# Shaping a minibinder against a bacterial HIT domain protein

The target is a bacterial HIT domain-containing protein: MKDCIFCRIIKGEIPKQFDFESDVLVVFPDINPSADIHLLIVPKQHIEAIESIEKEHARLLFEVYQTVSSLVAKNNLKDNFYRVVVNGGKAQHVPHLHFHLLGGQWKKMV

The starting design is a minibinder of 87 residues: NNAARSKRASEAILRFMKEAYADETGSPELADRFAELLDRERPESLDEFKALARRFEREHGAPKASDKALPDLFYAYQLYMSEKRKQ

The predicted pose of the binder on its target:
């Protein structure tokens, strides 16, 4: 595993409570939320960025979007506003692929 | 309890920050000094954090931390401060 802040959280070296955890990913709130609901969906495997995705990540990506679907339902976002965002390049601050679920009232761009 | 968890979390995050900064600059001593500077200056944005790091590196003649490392360090700093506030 690459040694980034998310890797330390996933390994349990930095204590963190998760809104959801599976064998392959974790979910927790963004520390600086940009909307009423702002959750990070983070693969446990260290994948640097969206352009690092390869064929073997197909099932992981499906599980990411299944998790989004469950979170949309859980947070009553179907009849509200939501977006799923992946930041790349200079917009990506942590060098560990993660997905943003933003819902409700927007405060600012992620 | 929650305060004890937050204390352990903030200590682990601080250790990460110092290790990462030392890896970028080659100096554990400068990492300690930079952490002290962050505690005093308390930058509130990535731009302020970057400016502070660049000034610090200039003043100490240190190698520049990479442009990719500073956003990760700033996220860690924000998480650190969030955990400190829970104590």
């Amino acid at each position: 595993m690459k040694d980034c802040i998310f890797c330390r959280i996933i390994k349990g070296e930095i204590p963190k409570q998760f809104d959801f955890e599976s064998d392959v990913l974790v979910v927790f709130p963004d520390i600086n939320p940009s909307a009423d609901i702002h959750l990070l969906i983070v693969p446990k495997q260290h994948i640097e960025a969206i352009e690092s995705i390869e064929k073997e990540h197909a099932r992981l990506l499906f599980e990411v979007y299944q998790t989004v679907s469950s979170l949309v339902a859980k947070n009553n976002l179907k009849d509200n506003f939501y977006r799923v965002v992946v930041n790349g390049g200079k917009a990506q601050h942590v060098p560990h692929l993660h997905f943003h679920l933003l819902g409700g009232q927007w405060k600012k761009m992620v | 309890n929650n305060a004890a968890r937050s204390k352990r979390a903030s200590e682990a995050i601080l250790r990460f920050m110092k290790e990462a900064y030392a890896d970028e600059t080659g100096s554990p001593e400068l990492a300690d000094r930079f952490a002290e500077l962050l505690d005093r200056e308390r930058p509130e944005s990535l731009d302020e954090f970057k400016a502070l790091a660049r000034r610090f590196e200039r003043e100490h003649g240190a190698p520049k931390a990479s442009d990719k490392a500073l956003p990760d360090l700033f996220y860690a700093y924000q998480l650190y401060m969030s955990e400190k506030r829970k104590q």

The target's site includes a helix carrying Ile5, Phe6 and Arg8, a loop carrying Ile14 and Pro15, and further loops carrying Ile31, Asn32 and His93 to Pro95. The binder meets it mainly with helices 1 and 4. All structures and outcomes here are computed, and none has been confirmed by experiment.

Substitutions always refer to the binder. Each variant is compared with the baseline, the best design up to that point.

## Helix 1 and the target's Ile14

Does predicted binding survive p.Phe16Leu intact? No, it weakens sharply. Phe16 in helix 1 rests against the target's Cys4, Ile5 and Arg8. Leucine keeps Arg8 and reaches Ile14 but leaves the other two, and the binder's Glu19 loses its salt bridge to Arg8. The smaller side chain probably covers this patch less well than a flat ring.

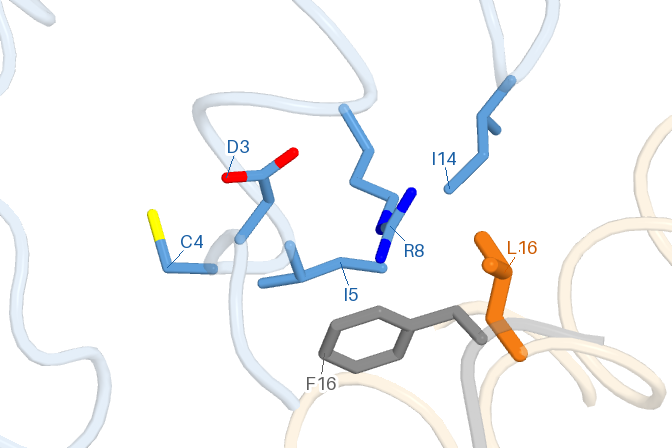
The p.Phe16Leu site with target Cys4, Ile5, Arg8 and Ile14, showing the old side chain in gray, the new one in orange and target residues in blue. Dashes in these pictures mark polar contacts in a single prediction; the discussion ignores those that don't recur across predictions.

Is p.Ala12Ile a gain, a loss or neutral for predicted binding? A large loss. Ala12 in helix 1 touches the target's Ile14, while isoleucine also reaches Glu13 and Pro15. The extra contacts bring no benefit, perhaps because the helix sits too close to this loop for a branched side chain.

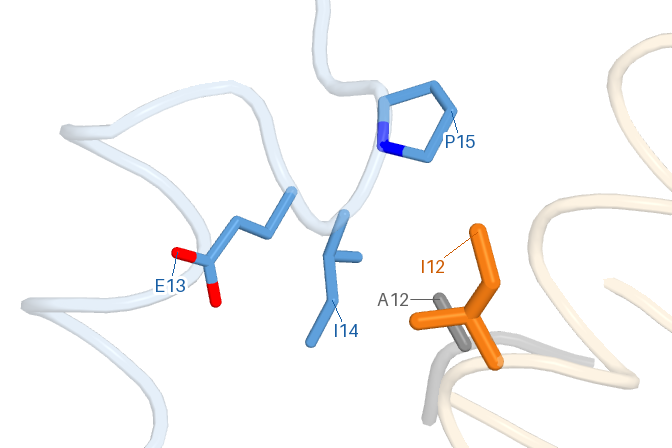
The p.Ala12Ile site with target Glu13, Ile14 and Pro15.

Does p.Ala12Val help, hurt or leave modelled binding unchanged? It hurts badly. Valine touches target Ile14 just as alanine does, so the contacts offer no explanation. Valine and isoleucine both branch near the backbone and favor helices less than alanine, which may account for both results.

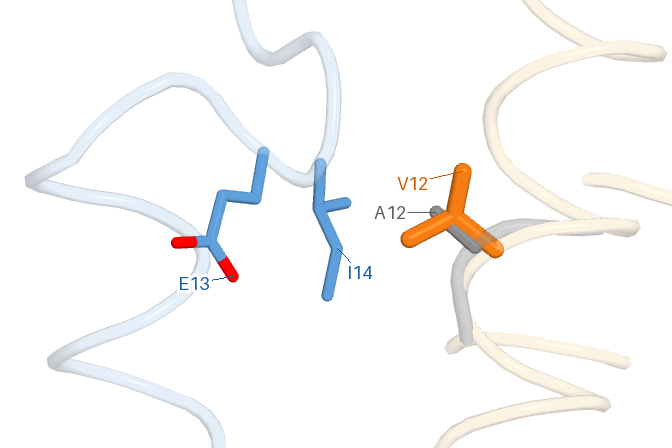
The p.Ala12Val site with target Glu13 and Ile14.

## Polar contacts with the target's Asn32 and Arg8

Does predicted binding come through p.Gln78Phe intact? No, it weakens. Gln78 in helix 4 lies against the target's Ile31 and hydrogen-bonds to Asn32. Phenylalanine touches both but cannot make that bond, suggesting that this spot suits a polar tip better than a ring.

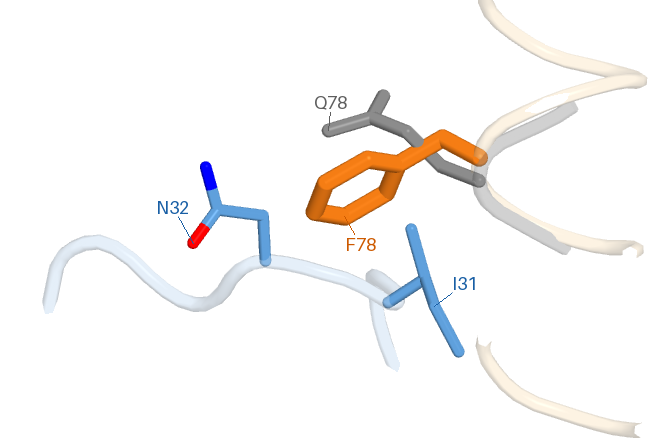
The p.Gln78Phe site with target Ile31 and Asn32.

Would you label p.Glu19Tyr a predicted gain, a loss or neutral? A large loss. Glu19 in helix 1 forms a salt bridge with the target's Arg8, though it also sits near the like-charged Asp3. Tyrosine finds no lasting partner, while binder Phe16 picks up Asp3. The bridge appears to be worth more than relief from the repulsion.

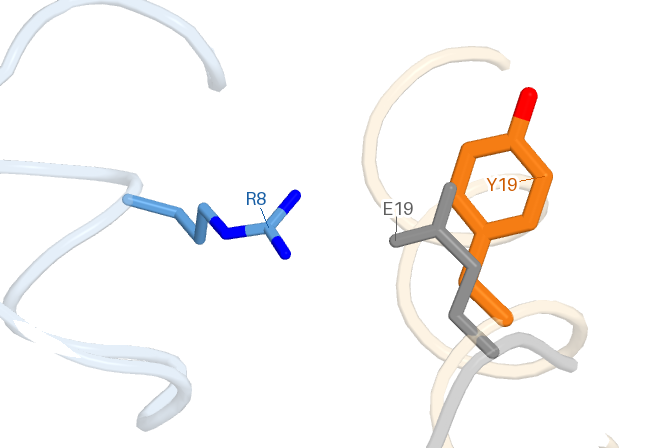
The p.Glu19Tyr site with target Arg8.

## The two helices around the target's Ile5

Does pairing p.Asp72Leu with p.Tyr75Gln in helix 4 help or hurt modelled binding? It hurts badly. Asp72 touches the target's Pro95 and shares a backbone hydrogen bond with His93; leucine contacts Met1, Val94 and Pro95 without that bond. Tyr75 covers the target's Ile5, Phe6, Ile31 and Val94, whereas glutamine only grazes the last two. Binder Leu46, Ala76 and Gln78 also lose packing, and the blame cannot be divided between the substitutions.

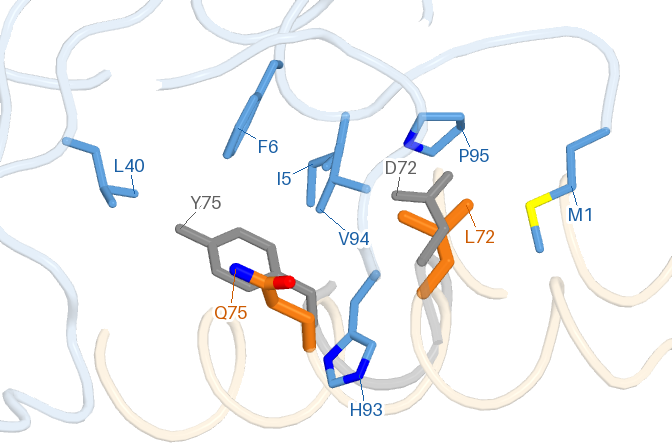
The p.Asp72Leu and p.Tyr75Gln sites with target Ile5, Phe6, His93, Val94 and Pro95.

Does predicted binding withstand p.Ala9Pro? No, it weakens. Ala9 in helix 1 sits against the target's Pro15, but proline only brushes Ile14 and Pro15. Proline lacks the backbone hydrogen that helices use for bonding, so it may distort this stretch.

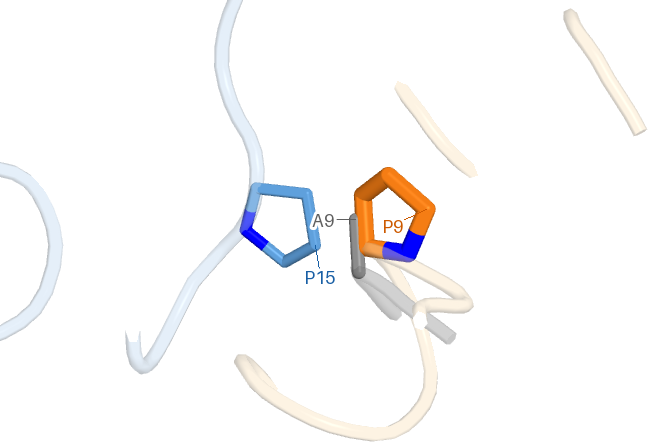
The p.Ala9Pro site with target Pro15.

Is p.Ile13Asp with p.Asp72Phe a gain, a loss or neutral for computed binding? A large loss, with no reliable placement of the binder from which to read new contacts. One substitution puts a charge where Ile13 in helix 1 meets the target's nonpolar Ile14. The other puts a bulky ring where Asp72 meets the target's His93 loop. Either could be responsible.

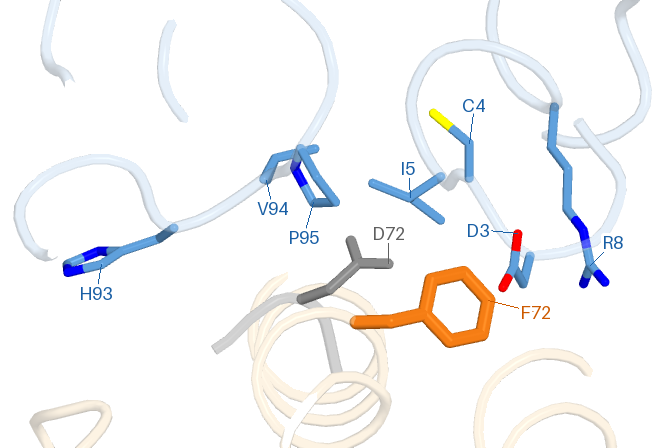
The p.Asp72Phe site with target Cys4, Ile5, His93, Val94 and Pro95.

Does p.Tyr75Lys help or hurt predicted binding? It hurts. Of the tyrosine's partners on the target, Ile5, Phe6, Ile31 and Val94, lysine keeps only Val94. Its charge is probably a poor match for this hydrophobic patch.

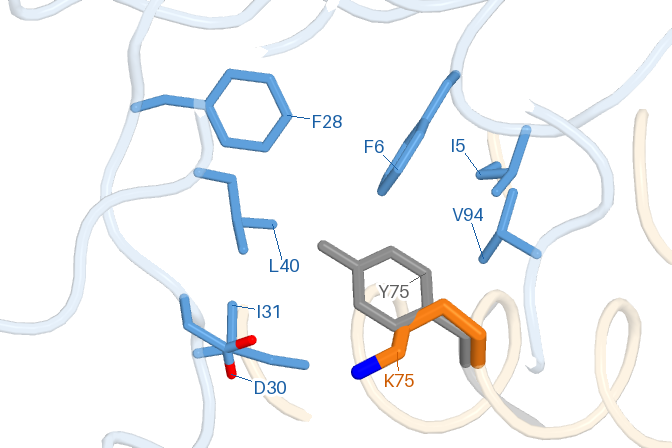
The p.Tyr75Lys site with target Ile5, Phe6, Ile31 and Val94.

Does modelled binding survive p.Asp72Thr with p.Tyr75Ala? Yes, roughly intact, though the baseline stays. Alanine gives up the ring's packing and only skims target Val94, and binder Leu46, Ala76 and Gln78 lose packing too. Threonine keeps the Pro95 contact and the backbone bond to target His93, and adds another hydrogen bond to that backbone. This may offset the losses, though neither substitution is tested alone.

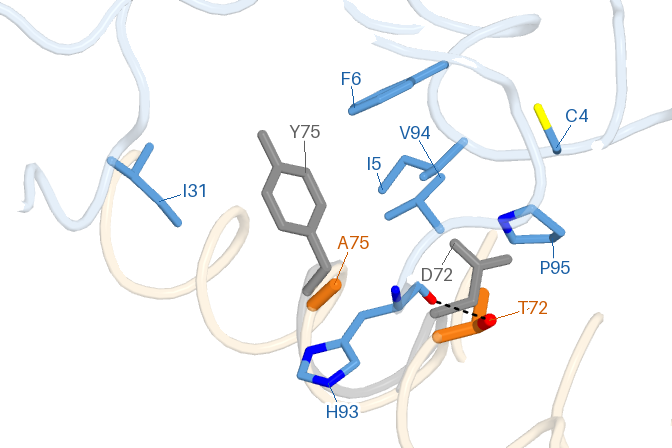
The p.Asp72Thr and p.Tyr75Ala sites with target Ile5, Phe6, Ile31, His93, Val94 and Pro95.

Does p.Phe16Trp count as a predicted gain, a loss or neutral? A loss, though milder than with leucine. Tryptophan keeps the target's Cys4, Ile5 and Arg8 and adds Met1, but binder Leu79 comes away from Ile5. The larger ring may disturb how the two helices share that residue.

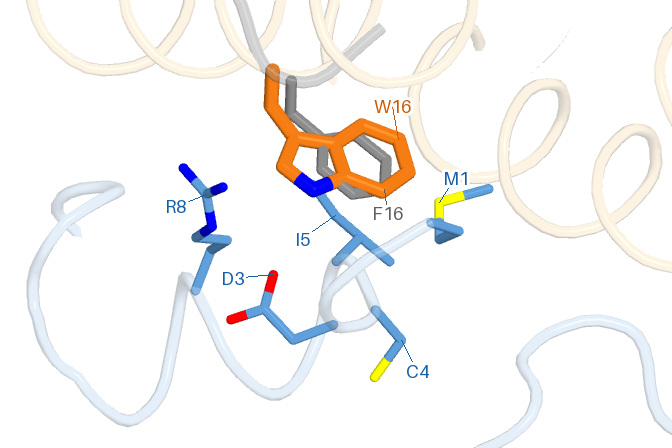
The p.Phe16Trp site with target Met1, Cys4, Ile5 and Arg8.

Does p.Ile13Val with p.Pro71Ser help or hurt predicted binding? It helps, and this variant becomes the baseline. Valine still touches the target's Ile14, and serine in helix 4 touches His93 as proline did. Binder Asp72 now packs against target Cys4 and Ile5 and hydrogen-bonds to the Ile5 backbone, while Gln78 leaves Ile31. A shorter side chain or a less constrained helix may let the binder settle differently, but neither substitution can take sole credit.

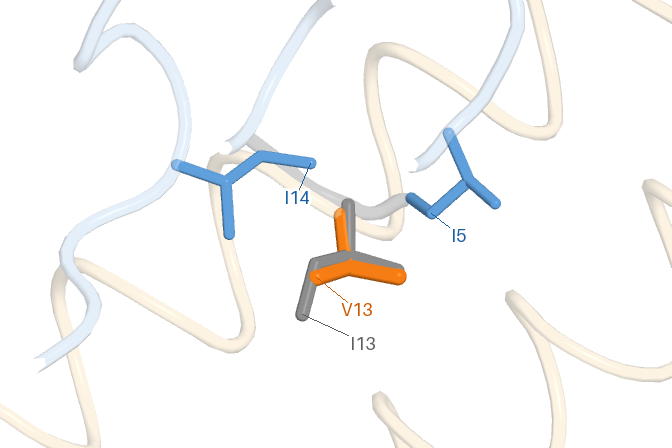
The p.Ile13Val site with target Ile5 and Ile14.

## Helix 4 and its neighbors on helix 1

Does predicted binding hold up under p.Ala69Val with p.Leu79Trp, both in helix 4? No, it weakens sharply. Position 69 only grazes the target's Met1 either way. Tryptophan keeps Leu79's contact with target Ile31 and trades Ile5 for Ile9, Lys16 and Phe28. Binder Asp72 and Ala76 also lose Ile5, including the new hydrogen bond. The ring may push the helix away, although valine's part is unknown.

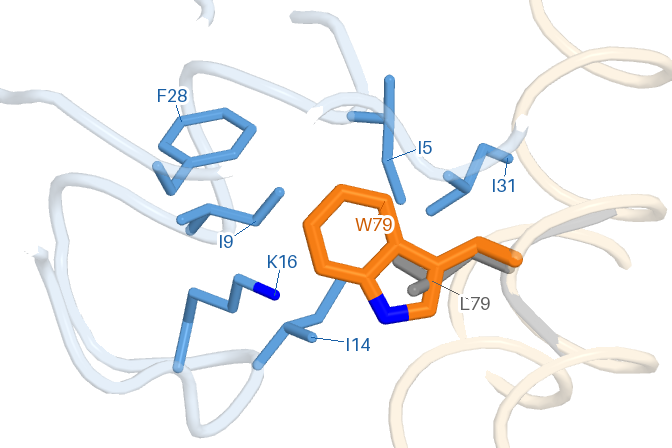
The p.Leu79Trp site with target Ile5, Ile9, Lys16, Phe28 and Ile31.

Is p.Asp72Glu a gain, a loss or neutral for modelled binding? A gain, and it joins the baseline. Glutamate keeps the packing against target Cys4, Ile5 and Pro95 and the hydrogen bonds to the Ile5 and His93 backbones. It drops Met1, and binder Ala76 leaves Ile5, so added contacts do not explain the gain. The longer acid may reach the Ile5 backbone more comfortably, and it generally suits helices better.

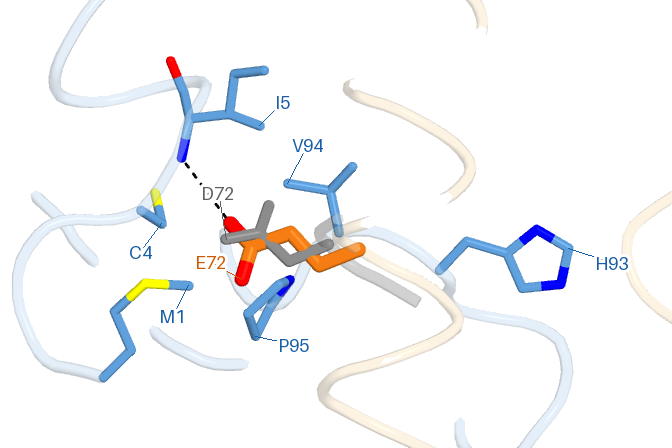
The p.Asp72Glu site with target Cys4, Ile5, His93 and Pro95.

Does p.Phe16Tyr with p.Glu19Asp help or hurt computed binding? It hurts badly. Tyrosine still meets the target's Cys4, Ile5 and Arg8, and aspartate still pairs with Arg8, leaving the drop unexplained by contacts. The added hydroxyl or the shorter acid could be at fault.

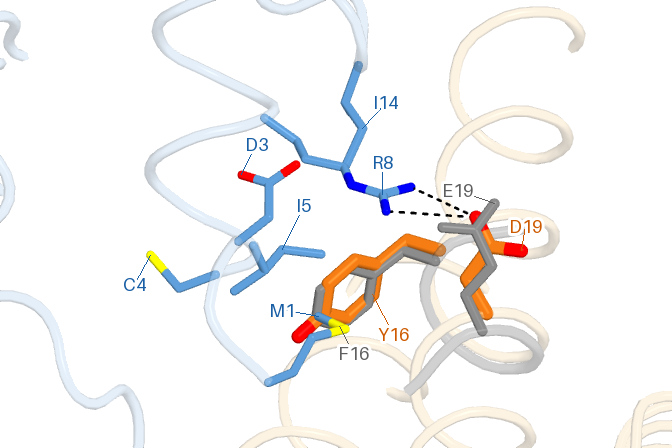
The p.Phe16Tyr and p.Glu19Asp sites with target Cys4, Ile5 and Arg8.

Does predicted binding survive p.Phe16Arg with p.Tyr75Ile intact? No, it weakens sharply, and the binder's position becomes too uncertain to assign contacts. Both rings that flank the target's Ile5 are removed, and a positive charge is introduced where Phe16 faced the target's Arg8. Repulsion and lost packing are plausible causes that this pair cannot separate.

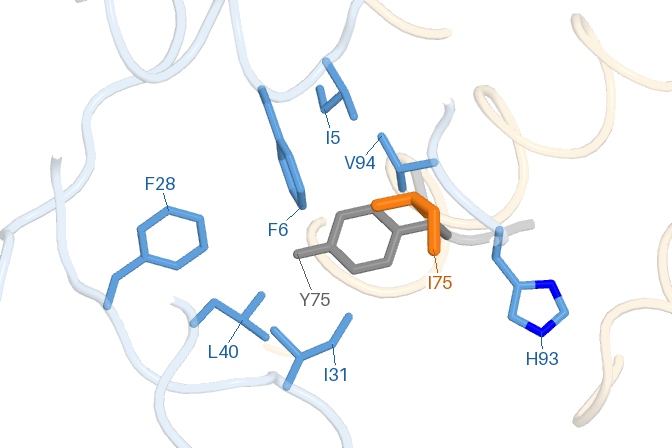
The p.Tyr75Ile site with target Ile5, Phe6, Ile31 and Val94.

## What the target wants from a binder

The best design carries p.Ile13Val, p.Pro71Ser and p.Asp72Glu, and its predicted binding is far better than at the start: NNAARSKRASEAVLRFMKEAYADETGSPELADRFAELLDRERPESLDEFKALARRFEREHGAPKASDKALSELFYAYQLYMSEKRKQ

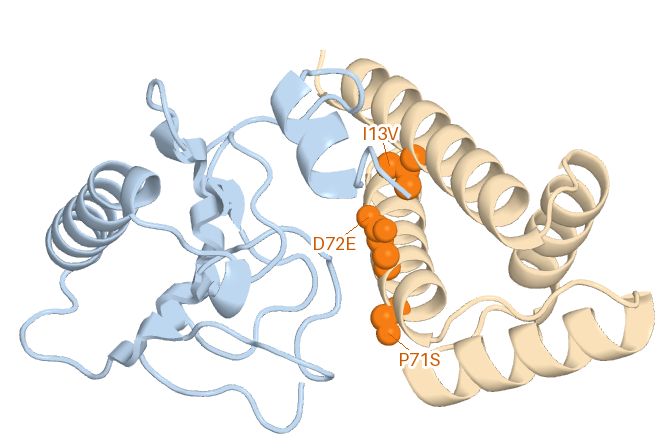
The whole final complex, with the target in pale blue, the binder in pale orange and side chains that differ from the start as orange spheres.

On binder helix 1, the predictions favor phenylalanine at 16 against the target's Cys4, Ile5 and Arg8, with glutamate at 19 pairing with Arg8. Facing the target's Ile14 and Pro15, they favor compact side chains: alanine at 9 and 12, and valine at 13, which is tested only alongside serine at 71.

On helix 4, they favor glutamate at 72, hydrogen-bonded to the backbones of target Ile5 and His93. Tyrosine at 75 covers the hydrophobic patch, although alanine is tolerated when paired with threonine at 72. Glutamine at 78 and leucine at 79 suit the target's Ile31.

The predictions argue against proline at binder position 9, branching at 12, either leucine or tryptophan at 16, losing the acid at 19, lysine at 75 and phenylalanine at 78. Larger side chains that touch more of this target repeatedly fare worse, so fit appears to matter more than reach.